# Shaping a minibinder for glycerol dehydratase

The target is glycerol dehydratase from Eubacteriales.

Target sequence: MIRNKPSIHLYHNAGDDKLIKEICAGMEEEGVPFEISAYTDSNVDSLCYEASKTSVLGVGIGIIDYLVAIQMSPLPKGKNLFQVNHPTSIQARLLGMNAARAVKRMPFKPI

Starting binder: MKSQEELVAKSLKIFQSFQDGSISPDQAEKYLKDLYKELKSGPDPSPGALKFIELFIDNVEAAKQ

The two are predicted to dock like this:
């Protein structure tokens, strides 16, 4: 039986496929595993907060349509590490890289 | 007595002010280290909360290099 590996959790409700792929490419470039799950919750703060709590790595990403939020487990719900509405492809890549950099304790790239 | 969540949220606010240029790197580092000391000296400090504030201190120090 393969045990779940530590990963960043990405929870989304109707997240755009290209947006998700670009964020994931950012995490992949930084070498941090991730897992994607779809939900029906319409509150991005709830999605990223819960994702950060279920992630052993303590980092969660929430997406509703084109609204992206990144949360870390010590932060209270609604106080997100990063949040961008309708990110460009470059911004989406940087969001994924910074989620991974939060895990690795590396300096963030400007978004 | 301030909660650990409140101290962590304050550190995020300070870091965002550093990122948008509202405060200098030296001011941000001072404020973050003060929050770190406050959390560490409080009752039963969470290692996760301490490491969270350390992340911001590391970011500010890297920007000064």
């Amino acid at each position: 039986m393969i045990r779940n590996k530590p990963s960043i959790h990405l929870y989304h409700n109707a997240g755009d496929d290209k947006l998700i792929k670009e964020i994931c490419a950012g995490m992949e470039e930084e070498g941090v595993p991730f897992e994607i799950s779809a939900y029906t919750d319409s509150n991005v703060d709830s999605l990223c907060y819960e994702a950060s709590k279920t992630s052993v790595l303590g980092v969660g990403i929430g997406i509703i349509d084109y609204l992206v939020a990144i949360q870390m487990s010590p932060l209270p719900k609604g106080k997100n590490l990063f949040q961008v509405n309708h990110p460009t492809s470059i911004q989406a890549r940087l969001l994924g890289m910074n989620a991974a950099r939060a895990v690795k304790r590396m300096p963030f790239k400007p978004i | 007595m301030k909660s650990q969540e409140e101290l962590v949220a304050k550190s995020l606010k300070i870091f965002q002010s550093f990122q948008d240029g509202s405060i200098s790197p030296d001011q941000a580092e001072k404020y973050l280290k003060d929050l770190y000391k406050e959390l560490k000296s409080g009752p039963d400090p969470s290692p996760g909360a301490l490491k969270f504030i350390e992340l911001f201190i590391d970011n500010v120090e890297a920007a000064k290099q």

All structures and binding outcomes here are computed predictions, untested by experiment.

## 1. Phe52→Tyr

Would Phe52→Tyr hurt the binder's grip on the target?

Yes, predicted binding weakens sharply. In binder helix 3, Phe52 rests against the target's Met72, Pro74 and Leu75, whereas the mutant has no reliable placement. Tyrosine's hydroxyl may suit this nonpolar patch poorly. The starting binder remains the parent sequence, the best design so far.

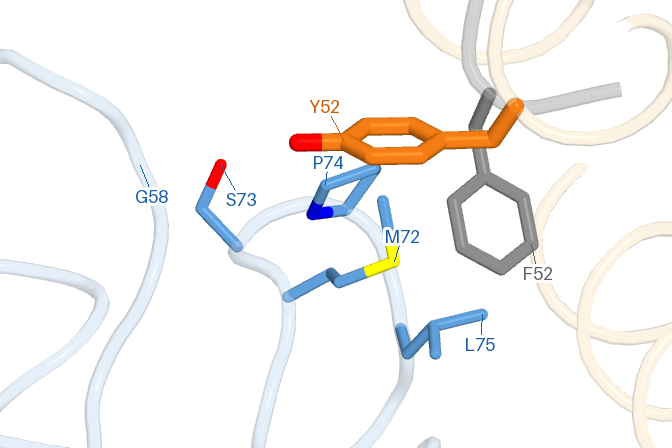
Phe52→Tyr, with the old side chain gray, the new one orange, and target residues, including Met72, Pro74 and Leu75, blue. In every panel, a dashed line is a polar contact in that particular model; the discussion ignores those that don't recur across predictions.

## 2. Phe52→Trp

Suppose Phe52→Trp is swapped in. Would that be an upgrade?

No, a large predicted downgrade, with no dependable bound arrangement. Tryptophan is still aromatic, but its double ring may be too bulky for phenylalanine's place against target Met72, Pro74 and Leu75.

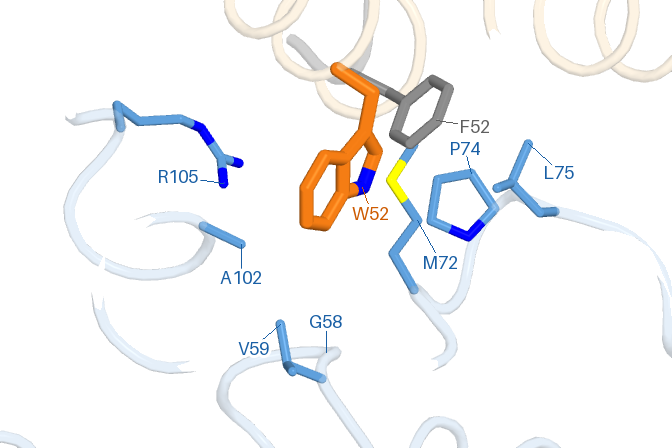
Phe52→Trp near target Met72, Pro74, Leu75 and Arg105.

## 3. Glu5→Arg

Is Glu5→Arg bad news for binding?

Yes, predicted binding suffers. Glu5 in binder helix 1 leans on target Pro76, and with arginine the docking becomes uncertain. The charge reversal could matter, though a proline contact does not explain why.

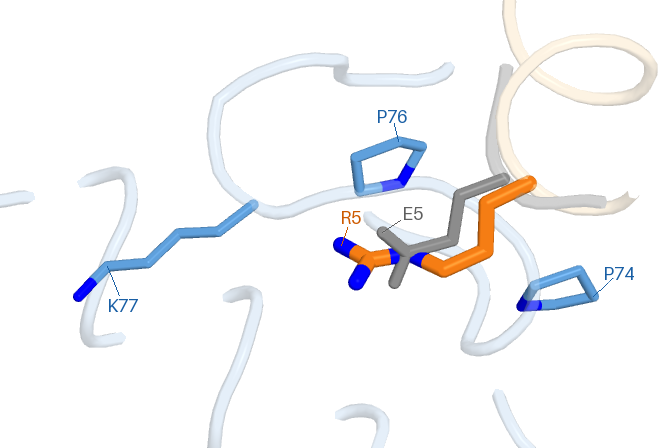
Glu5→Arg near target Pro74, Pro76 and Lys77.

## 4. Phe15→Leu + Gln16→Ala + Asn59→Val

Would Phe15→Leu + Gln16→Ala + Asn59→Val loosen the binder's hold?

Yes, modelled binding falls steeply, and no clear pose emerges. In the parent sequence, Phe15 meets target Phe108, Gln16 grazes target Asn80 and Leu81, and Asn59 hydrogen-bonds to Phe108's backbone. Valine's side chain cannot make that bond, but any of the three substitutions could be responsible.

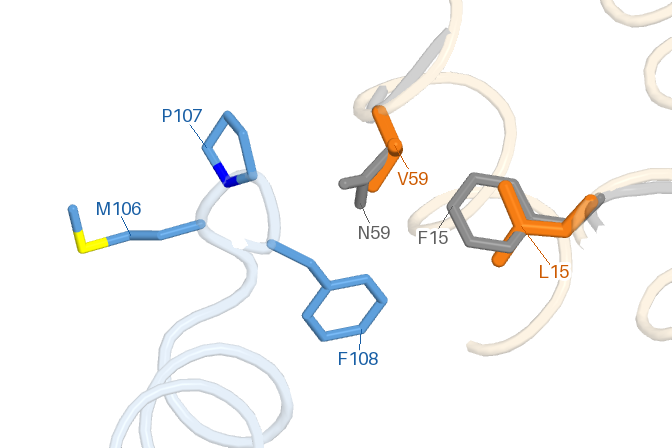
Asn59→Val and Phe15→Leu, overlaid on the parent's pose, with target Met106, Pro107 and Phe108.

## 5. Leu12→Ala + Ala49→Met + Leu55→Val

Would swapping in Leu12→Ala + Ala49→Met + Leu55→Val be an upgrade?

No, a major computed downgrade that leaves the binder's position unresolved. Binder Leu12 normally contacts target Leu75, Lys79 and Leu81, while binder Leu55 contacts target Met72, Arg105 and Phe108. Shortening both may leave gaps, and methionine adds bulk where Ala49 only skims target Pro74.

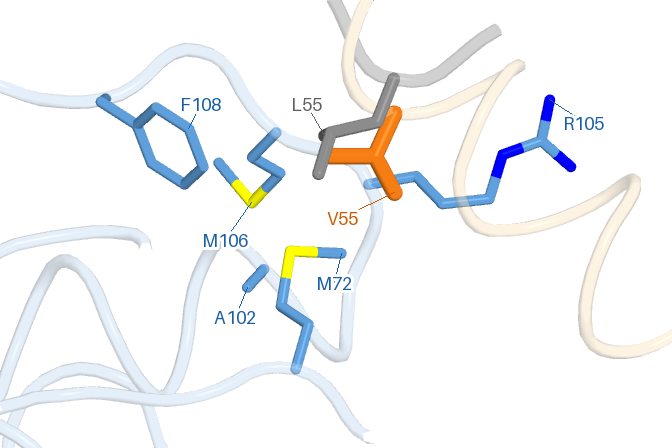
Leu55→Val among target Met72, Arg105, Met106 and Phe108.

## 6. Glu5→Trp + Leu12→Asn + Gln16→His

Does Glu5→Trp + Leu12→Asn + Gln16→His spell trouble?

Yes, predicted binding suffers badly, with no convincing complex. All three sit in binder helix 1, along the target stretch from Leu75 to Leu81. Polar asparagine is probably a poor partner for those leucines, although its effect is not isolated.

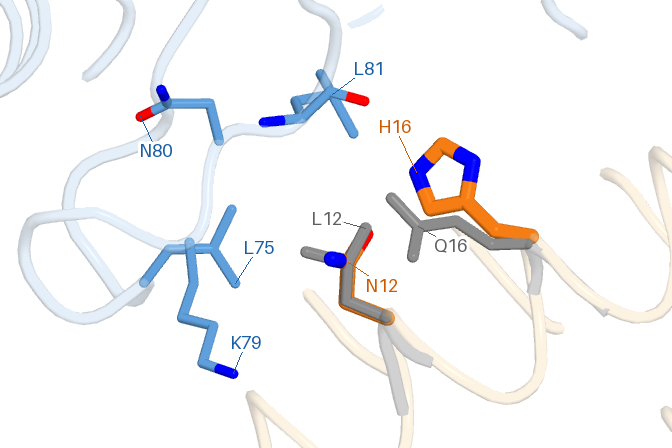
Leu12→Asn and Gln16→His, overlaid on the parent's pose, with target Leu75, Lys79, Asn80 and Leu81.

## 7. Phe15→Met + Phe56→Leu + Asn59→His

Would Phe15→Met + Phe56→Leu + Asn59→His hurt the grip?

Yes, it is predicted to be far weaker, and the mutant cannot be placed reliably. The binder gives up rings that touch target Phe108 and Leu81, plus the asparagine that bonds to Phe108's backbone. Which change is costly cannot be told from this mutant alone.

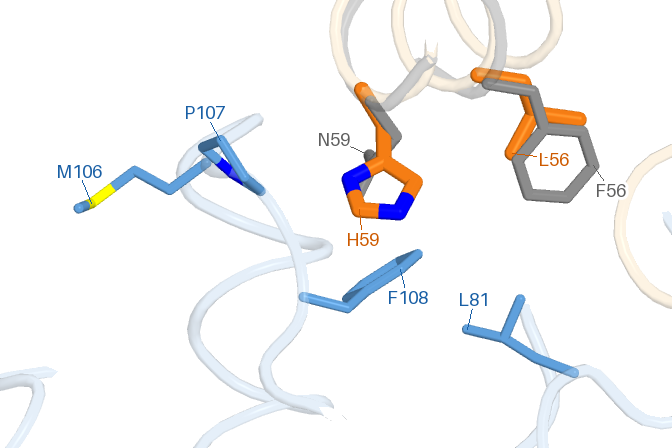
Asn59→His and Phe56→Leu, overlaid on the parent's pose, with target Leu81, Pro107 and Phe108.

## 8. Glu5→Asp + Ala9→Phe + Phe52→Tyr

Suppose the binder takes Glu5→Asp + Ala9→Phe + Phe52→Tyr. Is that a step up?

No, a big predicted step down, without a settled pose. Binder Glu5 and Ala9 both adjoin target Pro76, and replacing them fails to rescue Tyr52, which is already unfavorable by itself.

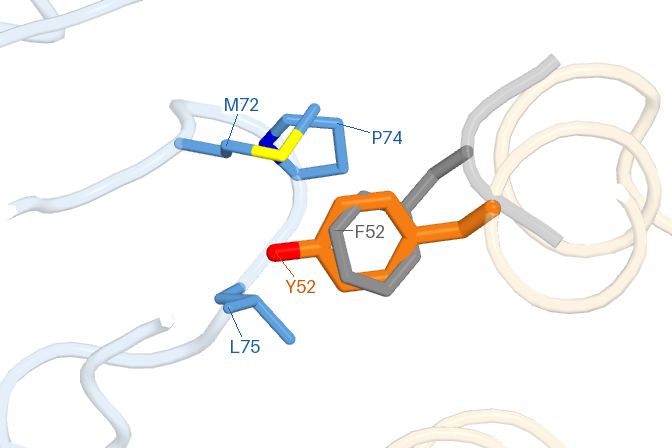
Phe52→Tyr beside target Met72, Pro74 and Leu75.

## 9. Leu12→Ile + Lys51→Arg + Asp58→Glu

Is Leu12→Ile + Lys51→Arg + Asp58→Glu bad news?

Yes, computed binding drops heavily and the docking is doubtful. In the parent sequence, Asp58 forms a salt bridge with target Arg105, Lys51 brushes that arginine, and Leu12 lies against target Leu75, Lys79 and Leu81. Charge and hydrophobic character are preserved, suggesting that shape matters too.

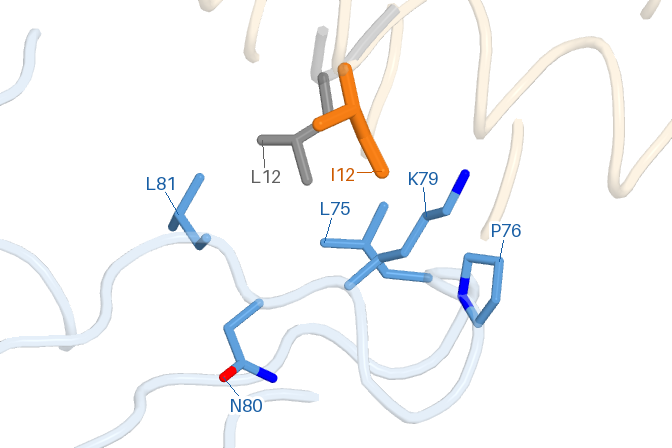
Leu12→Ile beside target Leu75, Lys79 and Leu81.

## 10. Phe56→Leu

Would Phe56→Leu alone weaken the binder's hold?

No, predicted binding improves greatly. Phe56 in binder helix 3 touches target Leu81, whereas leucine makes no lasting target contact. Losing a contact does not explain the gain, but the smaller side chain may let its neighbors seat better. Mutant 7's loss therefore probably involves its other substitutions. Leu56 joins the parent sequence.

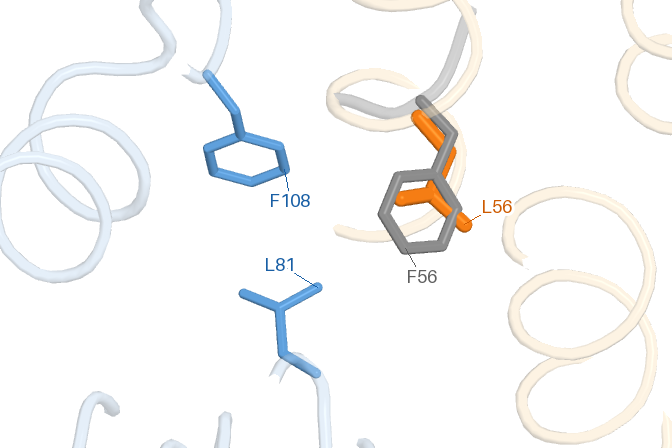
Phe56→Leu with target Leu81 and Phe108.

## 11. Ala49→Ile

Suppose Ala49→Ile is added. Would that be an upgrade?

No, a large modelled downgrade. Either side chain in binder helix 3 only grazes target Pro74, but contacts shift along helix 1: binder Val8, Ala9 and Leu12 lose target Pro74, Pro76 and Leu75, respectively, and the first two pick up target Lys79. The added bulk may displace that helix.

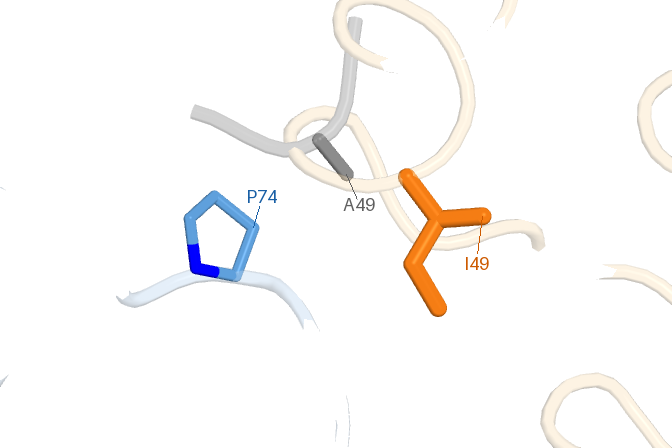
Ala49→Ile next to target Pro74.

## 12. Ala9→Glu + Leu12→Gln + Phe52→Ile

Is Ala9→Glu + Leu12→Gln + Phe52→Ile bad for binding?

Yes, predicted binding suffers severely, leaving no trustworthy pose. Two nonpolar helix 1 residues turn polar, and helix 3 loses a ring. Binder Leu12 and Phe52 both cover target Leu75 in the parent sequence, so lost hydrophobic packing is a plausible cause.

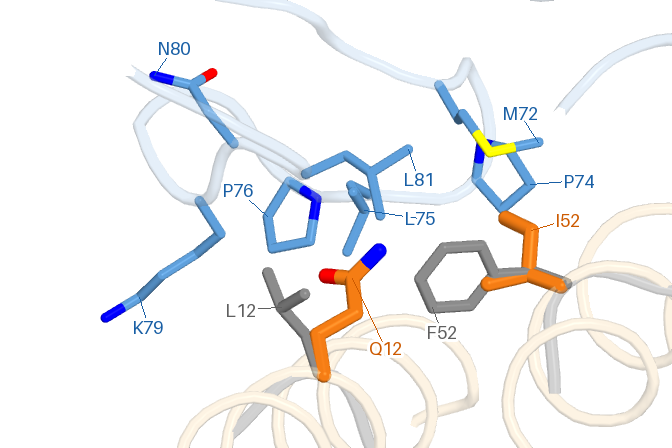
Leu12→Gln and Phe52→Ile, overlaid on the parent's pose, with target Met72, Pro74, Leu75 and Leu81.

## 13. Val8→Leu

Would Val8→Leu hurt the grip?

Yes, binding is expected to weaken. In binder helix 1, leucine keeps valine's contact with target Pro74 but not Leu75. Binder Phe52 also loses Pro74, and binder Ala9 trades target Pro76 for Lys79. In this background, the longer side chain may nudge its neighbors out of place.

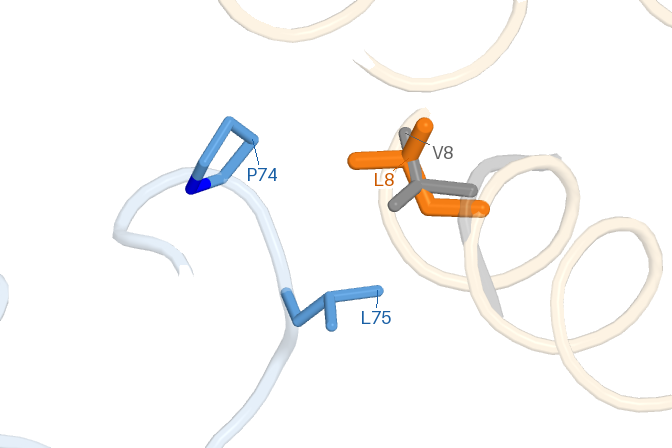
Val8→Leu beside target Pro74 and Leu75.

## 14. Gly42→His + Gly48→Glu + Asn59→Thr

Suppose Gly42→His + Gly48→Glu + Asn59→Thr goes in. Is that an upgrade?

Yes, a predicted upgrade. In binder helix 3, Glu48 lies against target Ser73 and Pro74, where glycine hardly reaches. Thr59, small and polar like asparagine, retains target Pro107, Phe108 and the backbone hydrogen bond. His42, in a binder loop, has no consistent target partner.

Binder Phe15 gains target Phe82 and binder Leu55 gains target Met106, while binder Glu54 loses its salt bridge to target Arg105. Broader packing may explain the result, though no single substitution can be credited. All three enter the parent sequence.

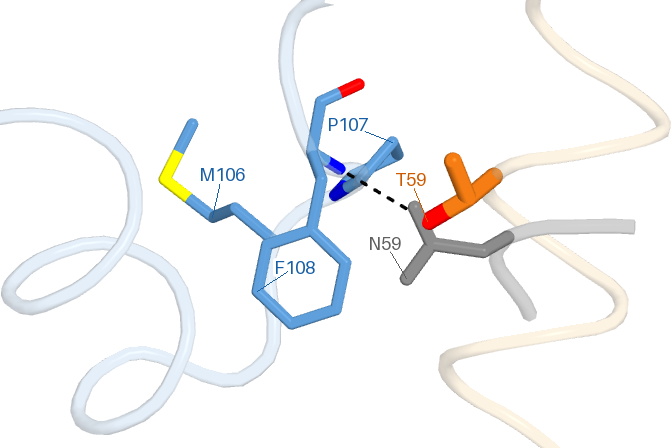
Asn59→Thr beside target Met106, Pro107 and Phe108.

## 15. Val8→Leu + Ala9→Val + Lys51→Glu

Is Val8→Leu + Ala9→Val + Lys51→Glu bad news?

No, good news: predicted binding rises. Binder Leu8 stays on target Pro74, and Val9 reaches target Pro76 and Lys79, where the parent's alanine has no stable contact. In helix 3, Glu51 replaces a positive charge near target Arg105 with a salt bridge. Leu8 is unfavorable in mutant 13, so its companions or the newer background may accommodate or outweigh it. All three carry forward.

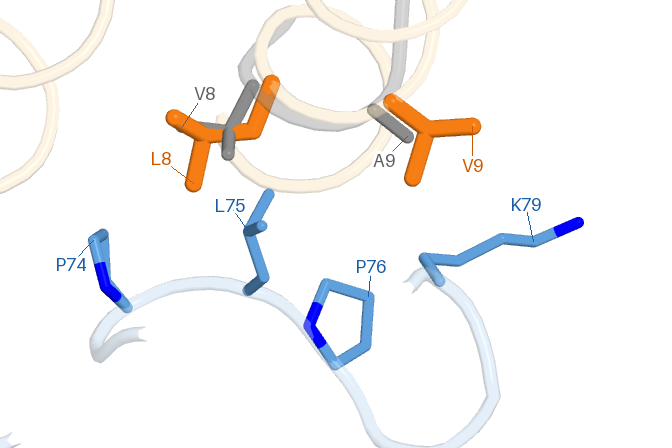
Val8→Leu and Ala9→Val with target Pro74, Leu75, Pro76 and Lys79.

## 16. Gln19→Met + Glu48→Ala + Thr59→Trp

Would Gln19→Met + Glu48→Ala + Thr59→Trp loosen the hold?

Yes, modelled binding is much weaker. Met19 in binder helix 1 only brushes target Phe82, which glutamine contacts more fully. Ala48 loses glutamate's hydrogen bond to target Ser73. Trp59 keeps the bond to target Phe108's backbone but exchanges Pro107 for Lys109. Together, these changes apparently outweigh binder Glu54's restored salt bridge to target Arg105, and none is kept.

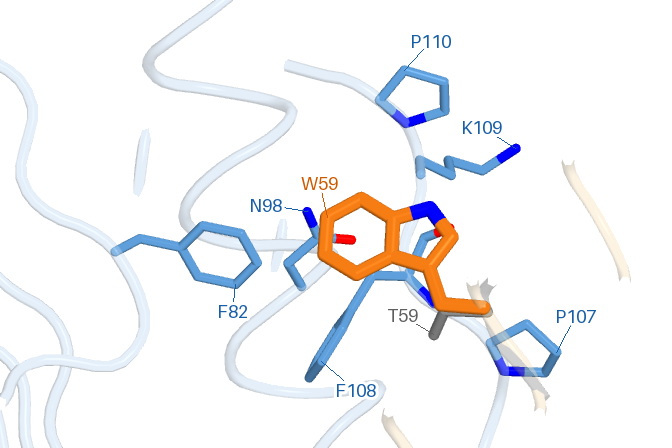
Thr59→Trp among target Phe82, Pro107, Phe108 and Lys109.

## What does this target want from a binder?

The best design is mutant 15, predicted to bind far better than the start. It carries Val8→Leu + Ala9→Val + Gly42→His + Gly48→Glu + Lys51→Glu + Phe56→Leu + Asn59→Thr.

Final binder: MKSQEELLVKSLKIFQSFQDGSISPDQAEKYLKDLYKELKSHPDPSPEALEFIELLIDTVEAAKQ

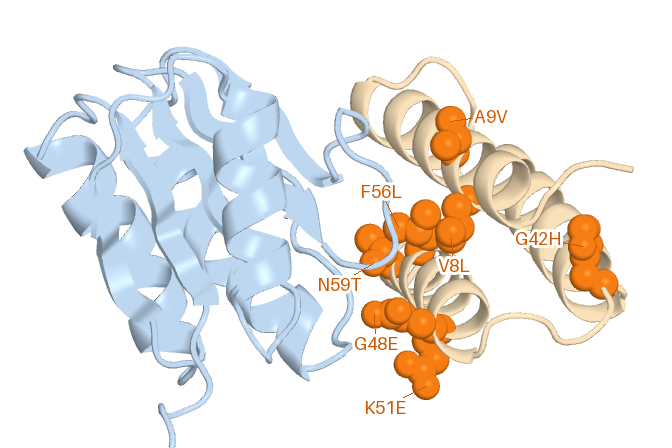
The final complex, with the target pale blue, the binder pale orange, and side chains that differ from the start as orange spheres.

The predictions favor a closely fitted hydrophobic center: binder Phe52 on target Met72, Pro74, Leu75 and Leu81, binder Leu12 on those same leucines, and binder Phe15 and Leu55 on target Phe108. At binder position 56, leucine beats phenylalanine, the only gain traced to a single substitution.

Around that center, combined substitutions support Val9 against target Pro76 and Lys79, Glu48 bonding to target Ser73, Glu51 pairing with target Arg105, and a small polar residue at 59 bonding to Phe108's backbone.

The predictions disfavor tyrosine or tryptophan at binder position 52, isoleucine at 49 and arginine at 5. Binder Leu12, Phe15 and Leu55 also seem best left alone, since every mutant replacing them fares much worse, though always alongside other substitutions.